# Computed effects of sequence swaps in a nanobody against a bacterial RES domain-containing protein

The target is a RES domain-containing protein from Bacteria, and the binder is a nanobody; residues are numbered sequentially along each chain shown.

Target sequence: MGEVWSRVSGSFYRAVNPAHQDAALRGSRLAGRYSKPNQRTLYLSSSPEGVDAAMIAHAQGRVDELVLLKFHVEAHNIVDLRDPAVLLVAGVNLAEAVAPWQDIVKNGGEPASWKVRRLEGLGATGLIDPSRKRPGRWHLTLFRWNSADAPRVALD

Starting nanobody sequence: QVKLEESGGGLVQAGGSLRLSCAASGRTFSLFEMGWFRQTPGKERELVAAIILGSGVTHYADSVKGRFTISRDNAKSTVYLQMNSLKPEDTAVYYCAANGSNDLSEYWGPGTQVTVSS

Predicted starting complex, target first:
């Protein structure tokens, strides 16, 4: 079996209220595709377009508008779900990982994508998944960062 | 855009109660989940309670279970935090937070101070 771990270095994007930029670096504790409530997770887009474009399209700069933040990331032990060989070794069903999750959570259920979080227990610091809305783009999800032996994330 | 505004903070004696409100306003997005966070000087924000707006499913920090209740009024786009049996250690700035249809962005209110005197 080949490598299951990938290294990632580059620029990634997330949006937050201007007054709360430090909260963006601290990650989310609300429910997400790969996180239960209170499961600290940093969701990043490989592109500015993957973030809510309505907040930044015109650069109007209003106080109550979100701003796009750009982060430099250097990460290791990333599981790249775009690679079929990695999916096989990691035992991940890509269709379940990228399936719509929000309606299941809205109805009080647990989406199949939450099971992917088990990769953290196997040593993963995060994962890459393909963007369903923007083919060719992808997202980086970090389970831990800016701690000992963890990915480094810095605001540009 | 979504704007969050907290209200209901203030000074209260230990053992007392407060009810916080967070009204959401905006024109373009359905909110998915809302929650309350709190922060004391020099510490990171911690989750207090959260609610999935569609289902009403809730989550609480262990330190507040049995004392605090989060609820929603979807018609008013508002969530509430009923805080009972308040302790001095509950003193903090309480922030409302929300996410919408994607997890790459978050909305935060300006915060409301809660001070519990002994």
């Amino acid at each position: 079996m080949g490598e299951v771990w990938s290294r990632v270095s580059g620029s990634f994007y997330r949006a937050v209220n201007p007054a709360h930029q430090d909260a963006a670096l601290r990650g989310s504790r609300l429910a997400g595709r790969y996180s239960k409530p209170n499961q600290r997770t940093l969701y990043l887009s490989s592109s500015p377009e993957g973030v809510d474009a309505a907040m930044i399209a015109h650069a109007q700069g209003r106080v109550d508008e979100l701003v796009l933040l750009k982060f430099h990331v250097e990460a290791h032990n990333i599981v790249d779900l775009r690679d079929p060989a990695v999916l096989l070794v990691a035992g991940v069903n890509l269709a379940e990982a990228v399936a719509p999750w929000q309606d299941i959570v809205k109805n009080g259920g647990e989406p199949a994508s939450w099971k992917v979080r088990r990769l953290e227990g196997l040593g993963a610091t995060g994962l890459i998944d393909p963007s369903r809305k923007r083919p060719g783009r992808w997202h980086l999800t970090l389970f831990r960062w800016n701690s000992a032996d963890a990915p480094r994330v810095a605001l540009d | 855009q979504v704007k969050l505004e907290e209200s209901g903070g203030g000074l209260v004696q230990a053992g007392g109660s407060l009810r916080l409100s967070c009204a959401a306003s905006g024109r373009t997005f359905s909110l998915f989940e809302m929650g309350w966070f709190r922060q004391t000087p020099g510490k990171e924000r911690e989750l207090v309670a959260a609610i999935i707006l569609g289902s009403g499913v809730t989550h609480y920090a262990d330190s507040v279970k049995g004392r605090f209740t989060i609820s929603r009024d979807n018609a008013k786009s508002t969530v509430y935090l009923q805080m009972n049996s308040l302790k001095p250690e509950d003193t903090a700035v309480y922030y409302c937070a929300a996410n919408g249809s994607n997890d790459l962005s978050e909305y935060w209110g300006p915060g409301t101070q809660v001070t519990v005197s002994s």

Both the complex structures and the verdicts on binding below come from computation, with the verdicts drawn from the modelled interfaces; nothing was measured in a laboratory.

## 1. S101Y

Trial 1 made a single swap in CDR3, S101Y, which is predicted to impair binding relative to the starting design. S101 used its backbone to hydrogen-bond the target's Q102. Y101 kept that bond and added side-chain packing against the same residue. The listed contacts therefore do not explain the loss: a larger aromatic surface touched more of the target, yet the prediction worsened. The starting design remained the best design so far.

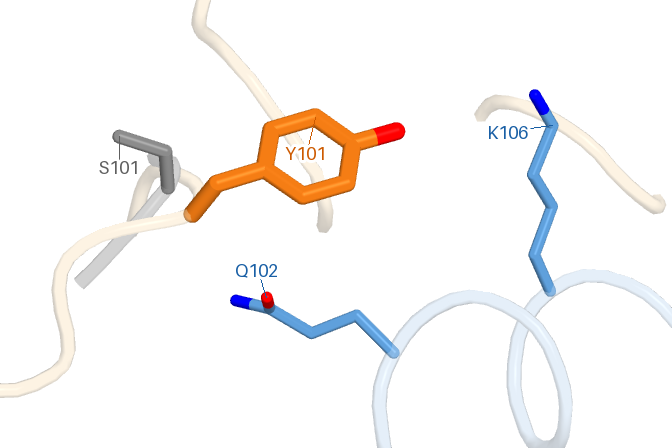
Close-up of S101Y near target residues Q102 and K106, with the old side chain in gray, the new one in orange and the target's residues in blue. Dashes in these pictures mark polar contacts in a single prediction; the text counts only contacts that most of the models share.

## 2. A50W + L104V

Trial 2 combined A50W in CDR2 with L104V in CDR3, and the pair is computed to be strongly unfavorable. A50 had made only marginal contact with the target's L30. L104 was far more engaged: its backbone paired with A15 of the target, and its side chain packed against Y43, L44, S45 and V51. With both swaps in place, neither new residue could be positioned reliably in the model. The bulk of W50 and the shorter side chain of V104 are both possible causes, and this trial cannot separate them. The pair was not carried forward.

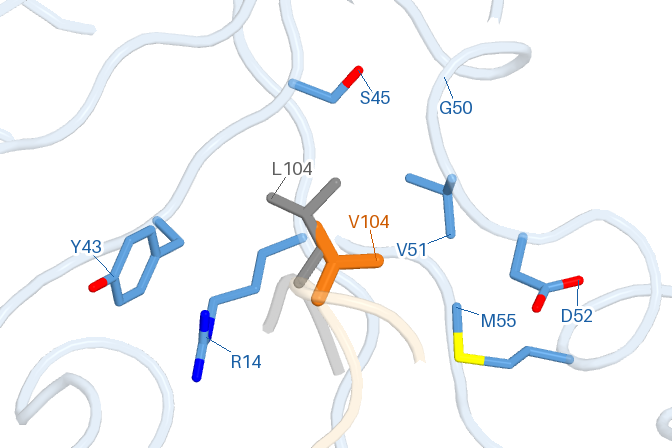
Close-up of L104V near target residues R14, Y43, S45, G50, V51, D52 and M55.

## 3. F32G + L104P

Trial 3 paired F32G in CDR1 with L104P in CDR3. Together they are predicted to diminish binding compared with the best design so far, still the starting one. F32 had packed on the target's W101, Q102, V105 and K106; G32, with no side chain to offer, retained only a backbone hydrogen bond to Q102. P104 lost the backbone pairing with A15 and touched only Y43. The binder also shifted in the model, and the backbone bond from D103 to the target's R14 disappeared. Loss of apolar surface at both positions probably contributed, but the two shares cannot be told apart. Both swaps were dropped.

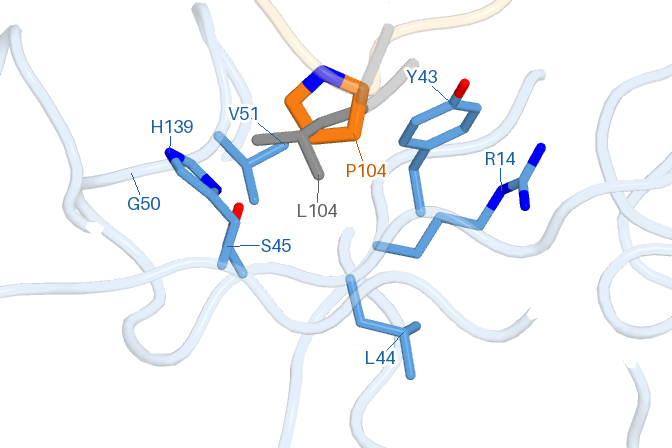
Close-up of L104P near target residues R14, Y43, L44, S45, G50, V51 and H139.

## 4. L104I

Trial 4 tested L104I alone, and this swap is predicted to destabilize the complex severely. Leucine and isoleucine are equally greasy and nearly equal in size, differing mainly in where the side chain branches. Even so, I104 could not be placed with confidence, whereas L104 had sat against the target's Y43, L44, S45 and V51. The likely inference is that this site is sensitive to side-chain shape as well as to hydrophobicity. L104 was retained.

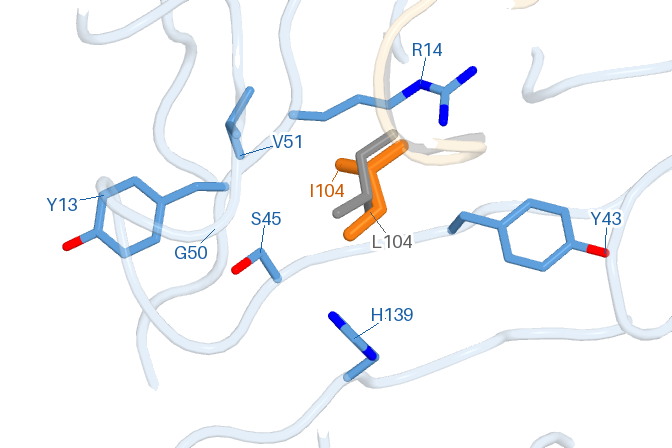
Close-up of L104I near target residues Y13, R14, Y43, S45, G50, V51 and H139.

## 5. F29K + S105F

Trial 5 joined F29K in CDR1 to S105F in CDR3; the pair is predicted to be harmless, leaving binding about where it was. Position 29 had no lasting contact with the target either before or after the swap. S105 had packed on the target's A15, and F105 extended that packing to M55 and L66. The added aromatic contact brought no computed gain, though an opposing effect from K29 cannot be excluded. With no improvement to keep, the best design so far was unchanged.

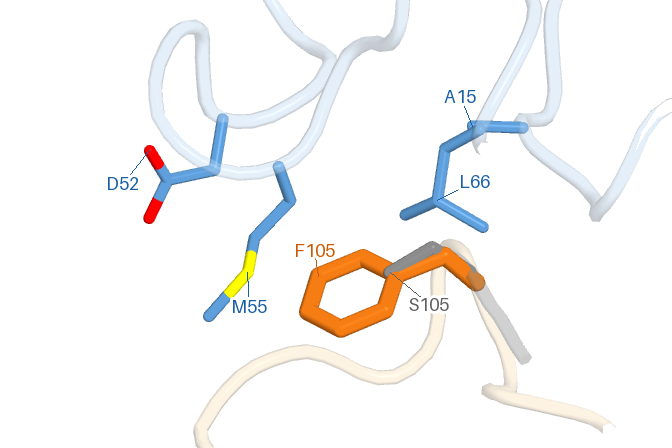
Close-up of S105F near target residues A15, D52, M55 and L66.

## 6. H59V

Trial 6 replaced a CDR2 histidine through H59V, a swap computed to be unfavorable. H59 packed on both P37 and N38 of the target, while V59 reached only P37. Valine is smaller and cannot hydrogen-bond through its side chain, so the lost contact with polar N38 is a reasonable, if unproven, explanation. H59 stayed in place.

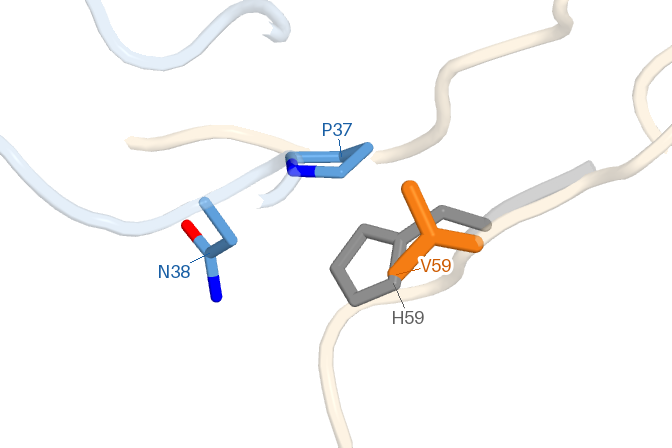
Close-up of H59V near target residues P37 and N38.

## 7. F29H

Trial 7 returned to CDR1 with F29H, which is predicted to impair binding. Neither F29 nor H29 held a steady contact with the target, so any influence must be indirect. Elsewhere, F32 lost its packing on the target's K106 and S105 lost A15, while I52 gained K106 and L104 gained H139. These mixed changes do not clearly account for the result. The starting design was still the best design so far.

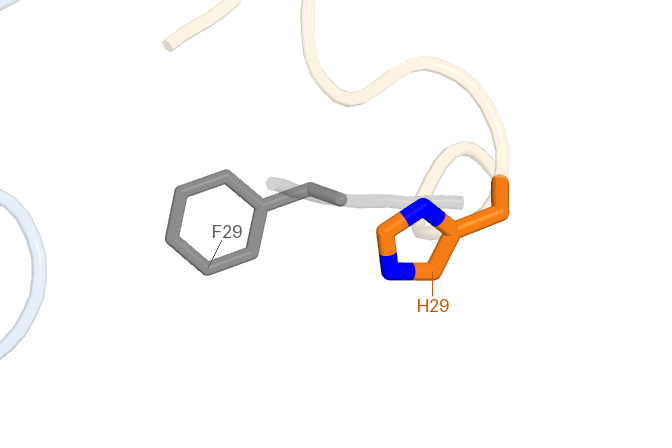
Close-up of F29H, with the old binder laid onto the new pose and no target residue close enough to be drawn.

## 8. G54S + S101Y

Trial 8 combined G54S in CDR2 with S101Y in CDR3, and the pair is predicted to improve binding over the starting design. S54, like G54, only grazed the target's K106. Y101 kept its backbone bond to Q102, gained another to H58, and packed on both residues. The binder also settled into a shifted pose, in which V57 packed on G108 while S55 gave up its backbone pairing with K106. S101Y alone had been unfavorable on this same background, so the benefit appeared only with G54S present; G54S was never tested by itself. Both swaps were carried forward, making this the new best design so far.

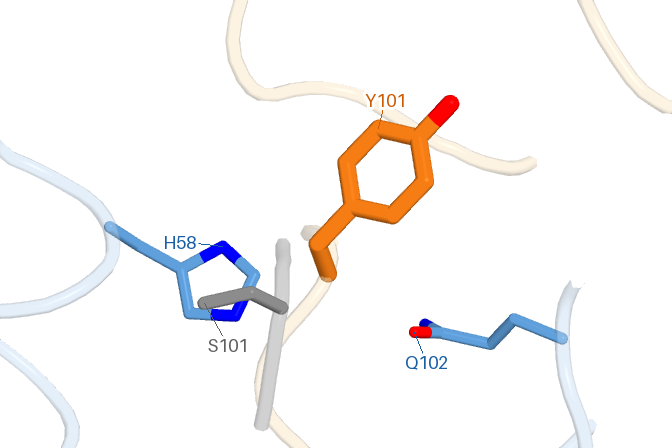
Close-up of S101Y near target residues H58 and Q102.

## 9. F32Y

Trial 9 introduced F32Y in CDR1, on the design now carrying S54 and Y101. The swap is predicted to be very harmful. F32 packed against the target's W101, Q102 and V105, but the model could not settle on a reliable placement for Y32. Tyrosine keeps the aromatic ring and adds a polar hydroxyl, which may be poorly accommodated here. F32 was kept.

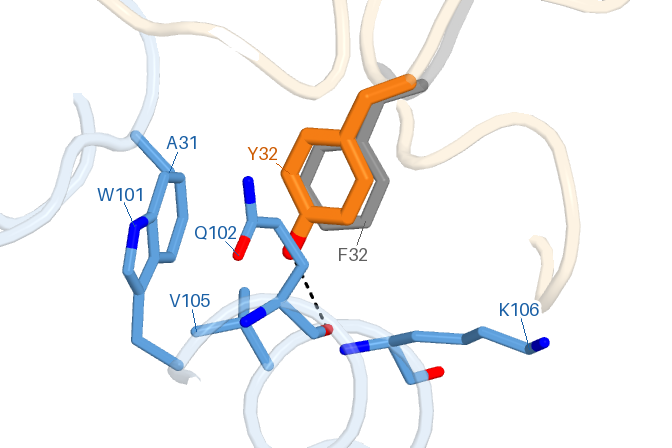
Close-up of F32Y near target residues A31, W101, Q102, V105 and K106.

## 10. N99K

Trial 10 made one CDR3 swap, N99K, which is predicted to boost binding by a large margin. The local contacts did not change in kind: N99 and K99 alike packed on the target's L30, and each side chain hydrogen-bonded the backbone of A31. The pose shifted, however, with E33 now packing on A31, E44 on R26, and R45 hydrogen-bonding H20. Some backbone bonds were lost in exchange, including the one from Y101 to H58. The contacts alone do not show why the gain was so large. K99 joined S54 and Y101 in the best design so far.

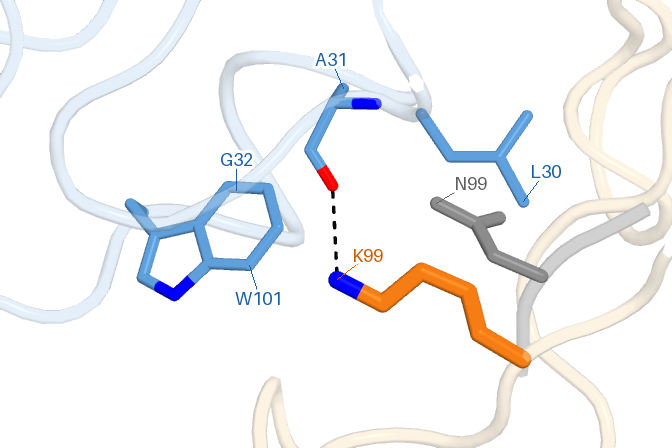
Close-up of N99K near target residues L30, A31, G32 and W101.

## 11. N102Y + Y107W

Trial 11 altered two CDR3 positions at once, N102Y and Y107W, and the combination is computed to be highly unfavorable. N102 had hydrogen-bonded the target's D52; Y102 packed on H58 and A59 instead. Y107 had packed on L66, whereas W107 moved to N17 and H20. The framework residue Y95 lost its own packing on H20, and the whole pose shifted. Losing the polar partner of acidic D52 may have hurt, but the effects of the two swaps remain entangled. Neither was retained.

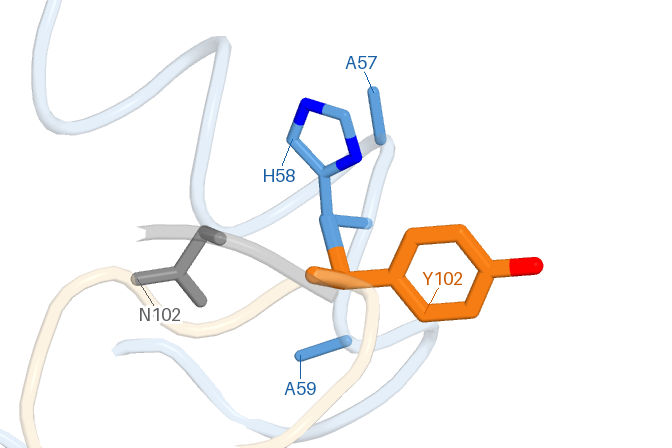
Close-up of N102Y near target residues A57, H58 and A59, with the old binder laid onto the new pose.

## 12. G35Y

Trial 12 placed a large side chain in CDR1 through G35Y, which is predicted to destabilize the complex markedly. G35 had scarcely met the target's L30. Y35 packed on L30 and P37 and hydrogen-bonded the backbone of A31, but E33 lost its own contacts with L30 and A31. Tyrosine's bulk apparently displaced an existing interaction rather than adding to it. The best design so far kept G35.

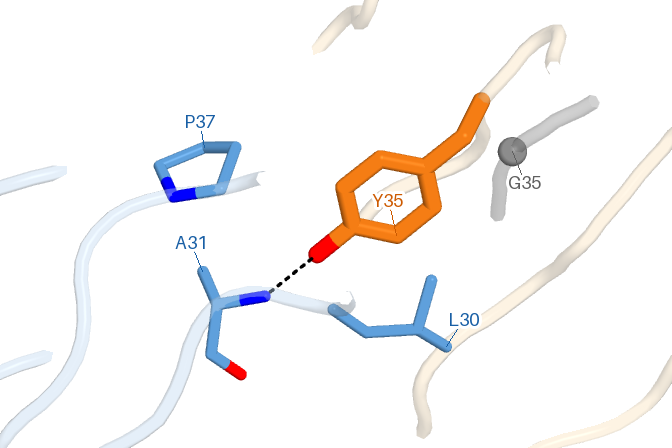
Close-up of G35Y near target residues L30, A31 and P37.

## 13. S55A

Trial 13 trimmed a CDR2 side chain with S55A, and binding is predicted to be essentially unchanged. S55 had hydrogen-bonded the backbone of the target's K106 and packed on that residue. A55 kept only the packing, though F32 gained contact with K106. The lost hydrogen bond therefore seems to matter little, perhaps because the extra packing compensated. S55 remained.

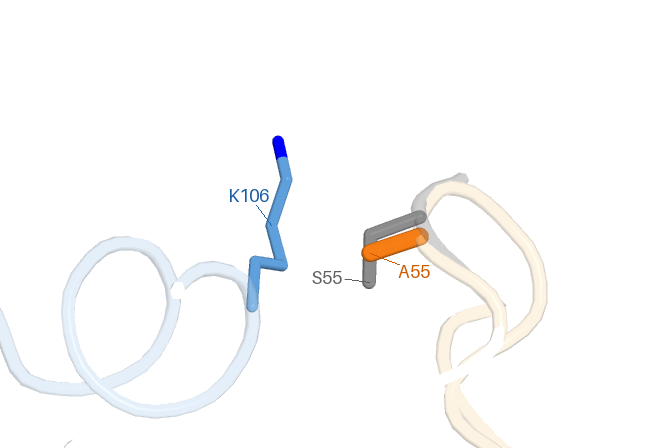
Close-up of S55A near target residue K106.

## 14. L104D

Trial 14 put an acidic residue into CDR3 with L104D, a swap predicted to be severely harmful. L104 by then packed on the target's H139 as well as Y43, L44, S45 and V51, and its backbone paired with A15. D104 lost all of these, keeping only a backbone hydrogen bond to R14. A charged side chain is a poor substitute for a greasy one in this largely apolar setting, which probably explains the result. L104 stayed.

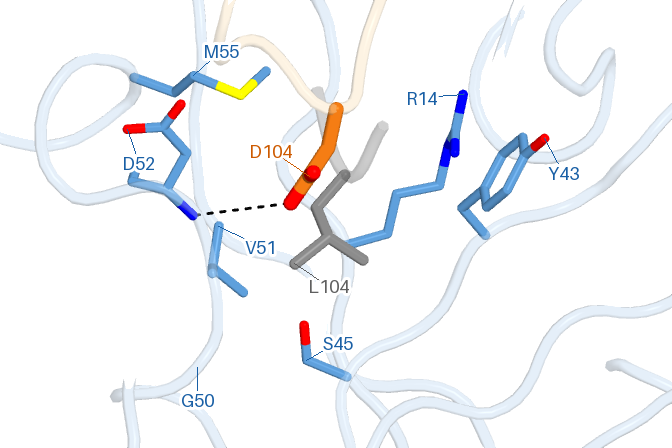
Close-up of L104D near target residues R14, Y43, S45, G50, V51, D52 and M55.

## 15. V57L

Trial 15 lengthened a CDR2 side chain with V57L, predicted to be neutral for binding. V57 packed on the target's G108; L57 made only light contact with V105, K106 and G108, and I52 stopped packing on V105. The similar greasy character of the two residues may explain the small effect. The swap was not adopted.

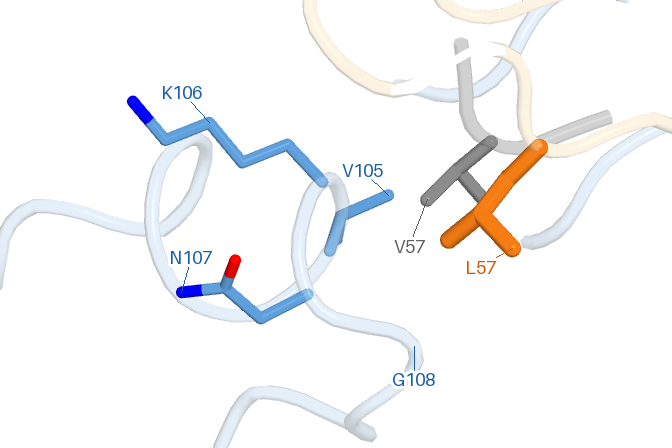
Close-up of V57L near target residues V105, K106, N107 and G108.

## Final design

The overall best is the design from trial 10, which carries G54S, S101Y and N99K. It is predicted to bind far better than the starting design, with a confidently modelled interface.

Final nanobody sequence: QVKLEESGGGLVQAGGSLRLSCAASGRTFSLFEMGWFRQTPGKERELVAAIILSSGVTHYADSVKGRFTISRDNAKSTVYLQMNSLKPEDTAVYYCAAKGYNDLSEYWGPGTQVTVSS

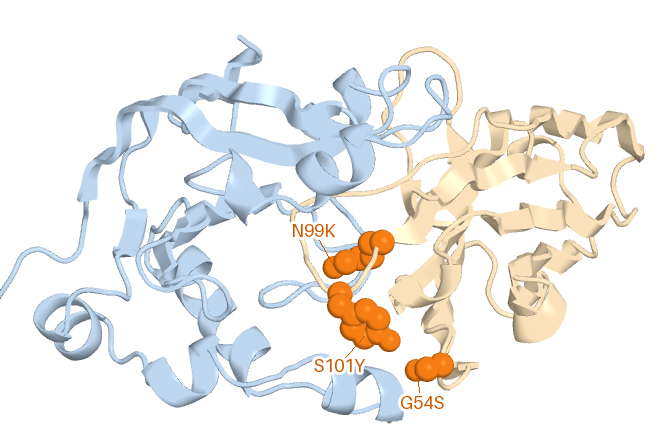
The whole final complex, with the target in pale blue, the binder in pale orange and the side chains that differ from the start as orange spheres.

## What this target wants from a binder

The predictions most clearly favor leucine at position 104, set against the target's Y43, L44, S45, V51 and H139. Isoleucine and aspartate each failed badly alone, and valine and proline did poorly in pairs. Phenylalanine is favored at 32, beside W101, Q102 and V105: tyrosine was strongly unfavorable, and glycine was part of a losing pair.

Lysine at 99, near L30 and A31, gave the largest computed gain, although its contacts do not reveal why. Tyrosine at 101, against Q102, is favored only alongside serine at 54. Histidine suits position 59, where it meets P37 and N38. Keeping N102 opposite D52 and Y107 opposite L66 is the cautious choice, since they were changed only together.

The predictions advise against bulk at position 35, where it displaced E33, and against histidine at 29, despite that site's lack of direct contact. Positions 55 and 57 tolerated small changes without benefit. More contact was not reliably better: several swaps that added packing brought no gain or a loss.